Target, 2-iminobutanoate/2-iminopropanoate deaminase: MTPIATSEAPAAIGTYSQAVRAGDTVYLSGQIPLDPKTMQLVEGFENQVKQVFENLKAVCKAAGGDFGKVVRVTVYLTDLANFAKVNEVMATYFSQPYPARAAIGVASLPRGAAVEIDAIMHLE

Starting binder, a 116-residue nanobody (VHH): EVQLVESGGGLVQPGRSLTLSCAASGFTFIDYIMGWYRQAPGKQRELVAAIFGRIIYYADSVKGRFTISRDNAKNSIYLQMNSLRPEDTALYYCAASLELGTRQYWGQGTQVTVSS

The site lay on target loops. Binder Ile33 (CDR1), several CDR2 residues and Glu99 (CDR3) met the target's Ala11–Thr15 stretch, framework residues rested against target Thr38, Met39 and Gln40, and the CDR3 backbone reached target Arg111. Numbering is sequential along each chain, and all mutations were in the binder. Structures and outcomes alike were computed rather than measured, with each mutation's effect inferred from the predicted interface.

Variant p.Tyr32Trp enlarged a CDR1 aromatic residue that had no consistent contact with the target. It was expected to make little difference, and the starting design remained the incumbent. The tryptophan also found no lasting partner, although binder Ile55 gained packing against target Thr15.

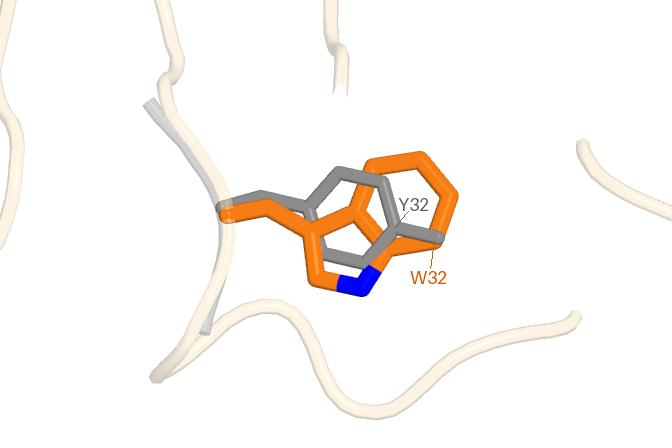
Close-up of p.Tyr32Trp, with the old side chain in gray and the new in orange; target residues, blue in close-ups, were too distant to draw here. In every panel, a dashed line is a polar contact in that particular model; a bond that most other predictions lack is treated as absent in the text.

In CDR3, p.Ser97Glu replaced a serine that only grazed target Arg111. The mutation was expected to help and was carried forward. Glu97 packed against that arginine and formed a salt bridge with it, suggesting that the longer, acidic side chain supplied both reach and complementary charge. Binder Gln104 also gained contacts with target Gln40 and Arg111, and binder Leu47 a backbone hydrogen bond with target Lys37.

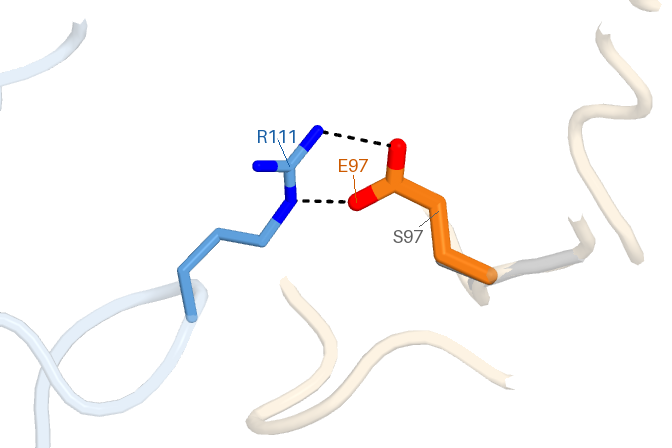
Mutation p.Ser97Glu beside target Arg111.

Variant p.Thr102Val exchanged a hydroxyl for a methyl group on a CDR3 residue that lightly touched target Ser108, Leu109, Arg111 and Gly112. It was expected to hurt severely. The binder could no longer be placed reliably on the target, so no contacts were available to explain the result.

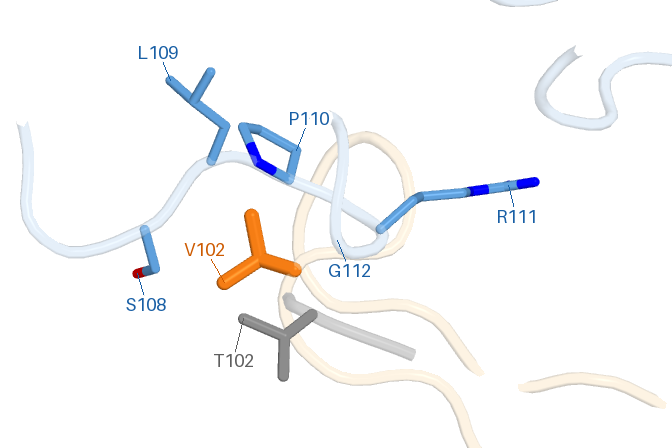
Mutation p.Thr102Val with the target's Ser108–Gly112 segment.

In CDR2, p.Phe52Leu removed a ring that lay against target Gly14. The expected effect was neutral, and the incumbent stood. Leucine only brushed that glycine, implying that close packing here contributed little.

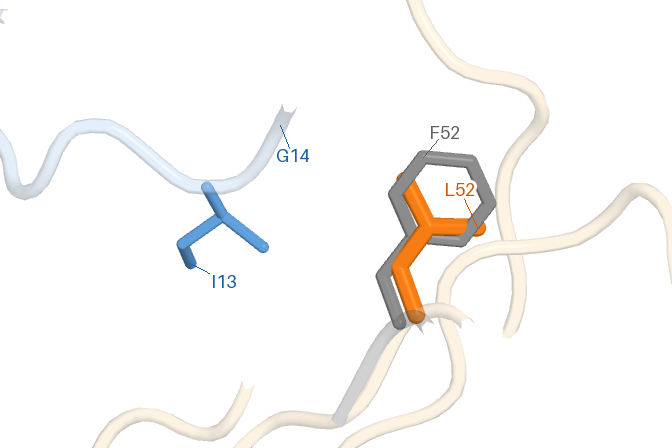
Mutation p.Phe52Leu near target Ile13 and Gly14.

Variant p.Thr102Pro replaced the threonine that skimmed target Ser108, Leu109, Arg111 and Gly112. Expected to help, it joined Glu97 in the incumbent. Proline made only faint contact with target Arg111 and Gly112, so contacts did not explain the gain. Its ring restricts the backbone and may have held CDR3 in a suitable shape.

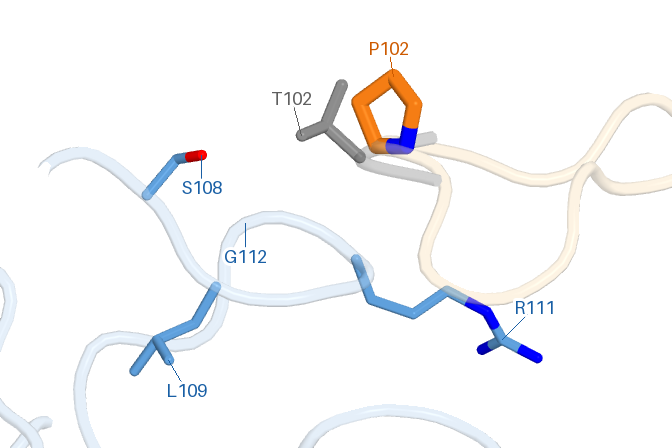
Mutation p.Thr102Pro with target Ser108, Leu109, Arg111 and Gly112.

Mutation p.Gln104Leu altered a CDR3 glutamine that hydrogen-bonded to target Gln40 and Arg111 and also packed against the arginine. This change was expected to hurt. Leucine kept the packing, and binder Trp106 gained contact with target Gln40, but both hydrogen bonds disappeared. Hydrophobic contact apparently could not substitute for the amide.

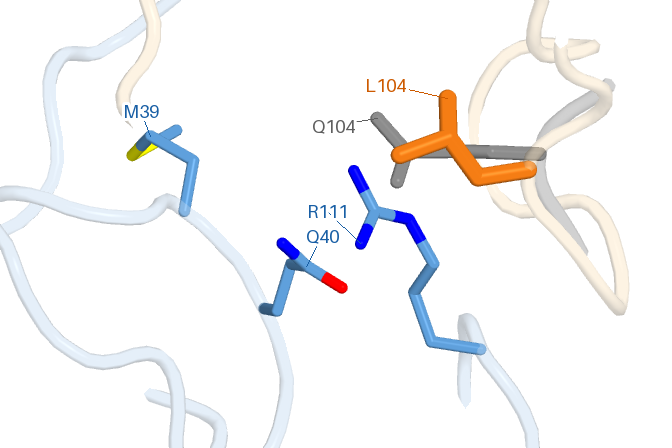
Mutation p.Gln104Leu among target Met39, Gln40 and Arg111.

Variant p.Phe52Asn put a small polar residue in place of the CDR2 ring, which in this incumbent only grazed target Gly14. It was expected neither to help nor to hurt and was not retained. Asparagine hydrogen-bonded to the backbone of target Ile13, while binder Ile55 lost its packing against target Thr15, possibly an even trade.

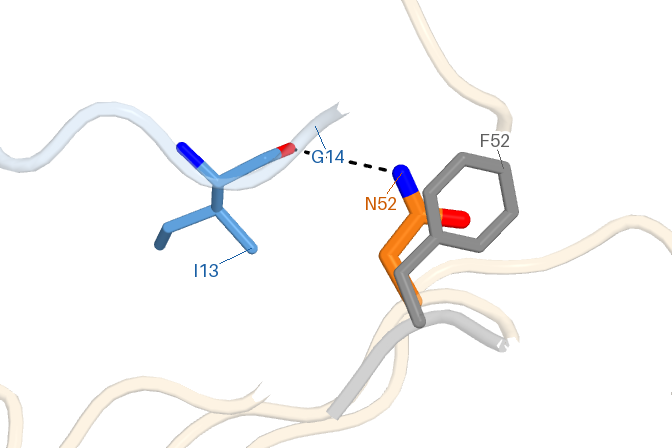
Mutation p.Phe52Asn near target Ile13 and Gly14.

With p.Glu97Val, a short hydrophobic residue replaced the glutamate that formed a salt bridge with target Arg111. The variant was expected to hurt badly. Valine lay against the arginine but could not pair with its charge, the likely main cost. Binder Leu100 and Gln104 also lost packing against target Pro110 and Arg111, respectively, although binder Glu99 gained a backbone hydrogen bond with the arginine.

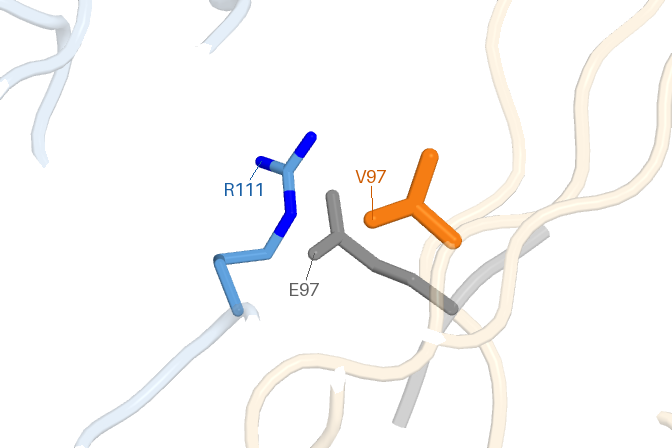
Mutation p.Glu97Val beside target Arg111.

Variant p.Glu99Leu changed a CDR3 glutamate then in loose contact with target Ile13, Gly14, Thr15 and Tyr16. Leucine was expected to hurt greatly. It retained only marginal contact with target Ile13 and Gly14. Such small differences did not explain so large an effect, though the carboxylate may have suited the polar backbone of this target loop.

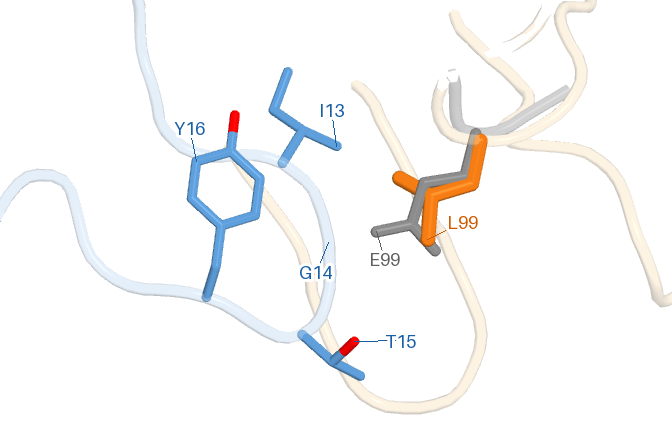
Mutation p.Glu99Leu with the target's Ile13–Tyr16 segment.

Mutation p.Gln104Ser shortened the side chain that bridged target Gln40 and Arg111. It was expected to hurt. Serine made no persistent target contact, and new hydrogen bonds from binder Glu97 to target Gln40 and from the binder Leu100 backbone to target Arg111 did not compensate. Together with the leucine result, this suggested that position 104 needed both length and polarity.

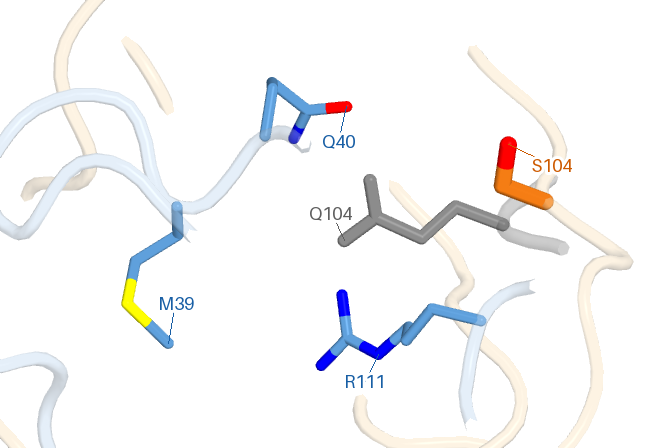
Mutation p.Gln104Ser among target Met39, Gln40 and Arg111.

In p.Leu100Phe, an aromatic ring replaced a CDR3 leucine resting on target Pro110. No appreciable change was expected, and the incumbent stayed. Phenylalanine reached target Tyr16 as well as Pro110, and binder Phe52 and Glu99 engaged the target's Gly14–Thr15 stretch more closely. The extra contacts brought no predicted advantage.

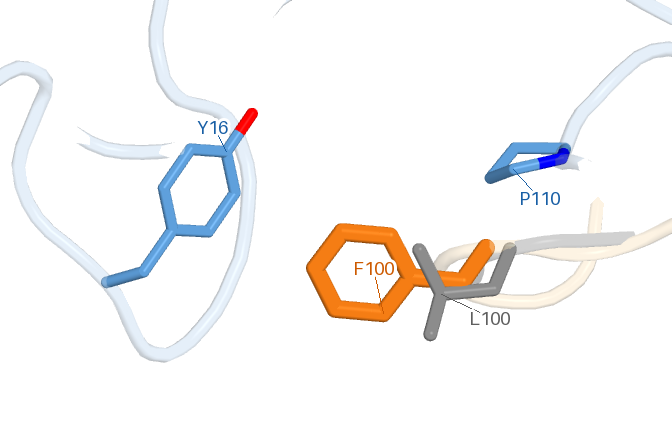
Mutation p.Leu100Phe with target Tyr16 and Pro110.

Variant p.Glu99Tyr replaced the glutamate lying loosely along target Ile13–Tyr16. The substitution was expected to hurt. Tyrosine packed against target Gly14, and binder Glu97 against target Arg111, but added packing seemed a poor exchange for the acidic group.

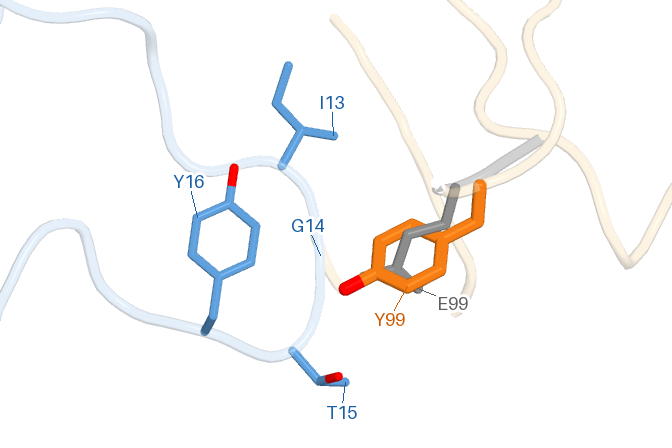
Mutation p.Glu99Tyr with the target's Ile13–Tyr16 segment.

Mutation p.Gly101Thr added a side chain to a CDR3 glycine whose backbone hydrogen-bonded to that of target Arg111. Threonine was expected to hurt. It scarcely met the arginine, whose backbone bonded to binder Leu100 instead, and binder Gln104 lost its bond to target Gln40 and its packing against Arg111. A branched residue probably disturbed a loop conformation that glycine allowed.

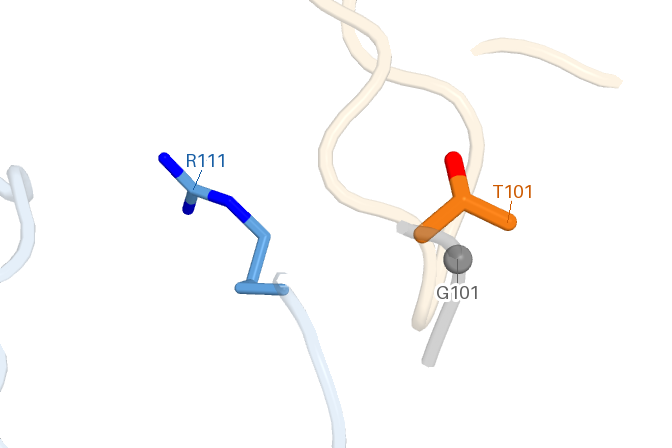
Mutation p.Gly101Thr beside target Arg111.

Variant p.Leu100Asp introduced an acid where leucine packed against target Pro110. It was expected to help and became the incumbent, retaining Glu97 and Pro102. Aspartate kept the contact with target Pro110. Binder Phe52 and Glu99 gained packing against target Gly14, and Glu99 hydrogen-bonded to the backbone of target Thr15, a residue against which binder Ile55 no longer packed. Because Phe100 had produced similar gains without benefit, aspartate's smaller size or its negative charge near target Arg111 may have mattered, although it formed no salt bridge.

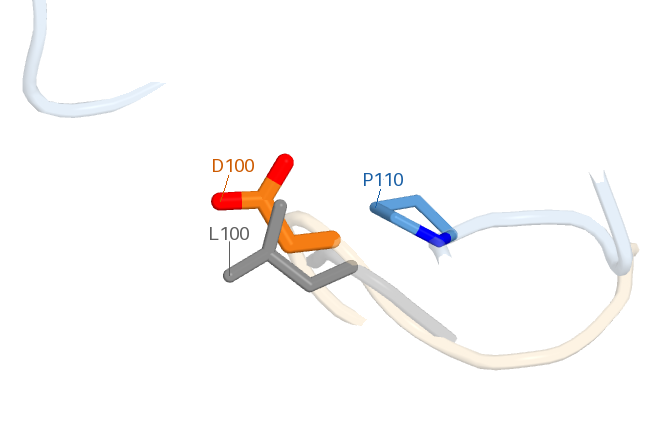
Mutation p.Leu100Asp beside target Pro110.

With p.Pro102Asn, a more flexible residue replaced the proline that brushed target Arg111 and Gly112. This was expected to hurt severely. Asparagine hydrogen-bonded to the backbone of target Gly112, and binder Asp60 to target Ser7. However, binder Ala50 lost packing against target Ile13, as did binder Phe52 and Glu99 against target Gly14. These distant changes suggested that position 102 influenced how the whole binder was seated.

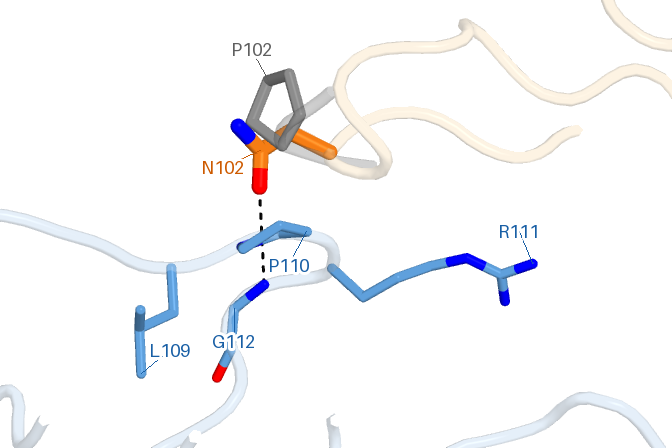
Mutation p.Pro102Asn with the target's Leu109–Gly112 segment.

Mutation p.Glu99Leu was then made in the Asp100 background, where the glutamate packed against target Gly14 and Thr15 and hydrogen-bonded to both the backbone and side chain of Thr15. Here too it was expected to hurt, though less drastically than before. Leucine kept only the Gly14 packing, consistent with a need for hydrogen-bond acceptors at this position.

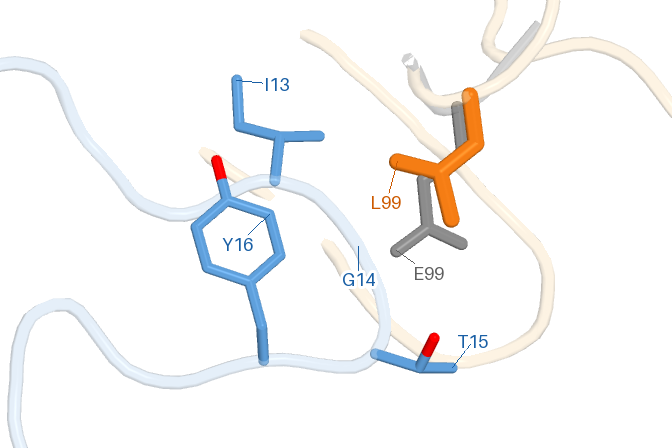
Mutation p.Glu99Leu alongside target Ile13, Gly14, Thr15 and Tyr16.

Variant p.Glu99Thr put a shorter polar residue in place of the same glutamate on target Gly14 and Thr15. The expectation was that it would hurt. Threonine held no stable target contact, so polarity without glutamate's reach or charge appeared insufficient.

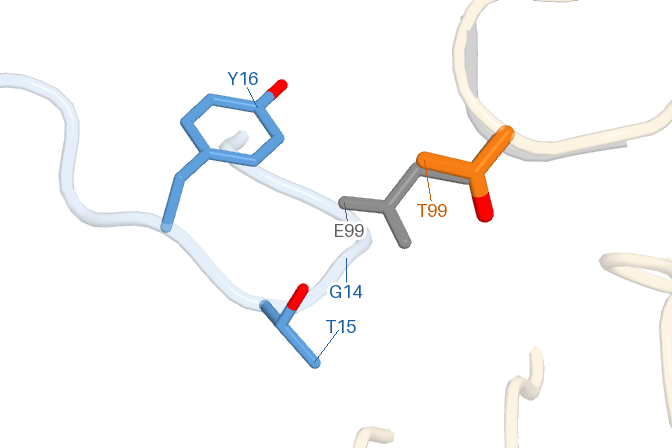
Mutation p.Glu99Thr near target Gly14, Thr15 and Tyr16.

The best design overall, p.Ser97Glu + p.Leu100Asp + p.Thr102Pro, was predicted to be far better than the start and had a confidently modelled interface. Its sequence was: EVQLVESGGGLVQPGRSLTLSCAASGFTFIDYIMGWYRQAPGKQRELVAAIFGRIIYYADSVKGRFTISRDNAKNSIYLQMNSLRPEDTALYYCAAELEDGPRQYWGQGTQVTVSS

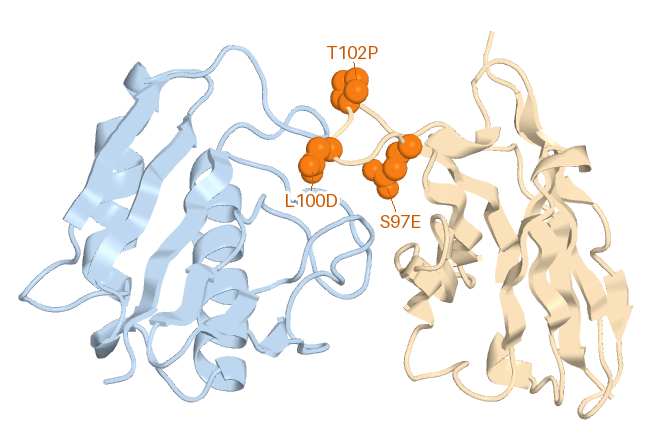
The whole final complex, with the target in pale blue, the binder in pale orange and the side chains that differ from the start as orange spheres.

The predictions favored an acidic, conformationally restrained CDR3 spanning the target loops around Arg111 and Thr15. On the binder, this meant glutamate at 97 to pair with target Arg111, glutamate at 99 to hydrogen-bond with target Thr15, aspartate at 100 against target Pro110, and glutamine at 104 to bridge target Gln40 and Arg111. Glycine at 101 and proline at 102 were preferred, probably for loop shape. Binder Ile33, Ala50 and Tyr57 covered target Ile13, and binder Tyr37 and Leu47 covered target Met39, although these largely hydrophobic contacts were not tested by mutation. Binder positions 32 and 52 tolerated the substitutions tried, without gain. The predictions disfavored hydrophobic or shortened side chains at 97, 99 and 104, a branched residue at 101, and valine or asparagine at 102.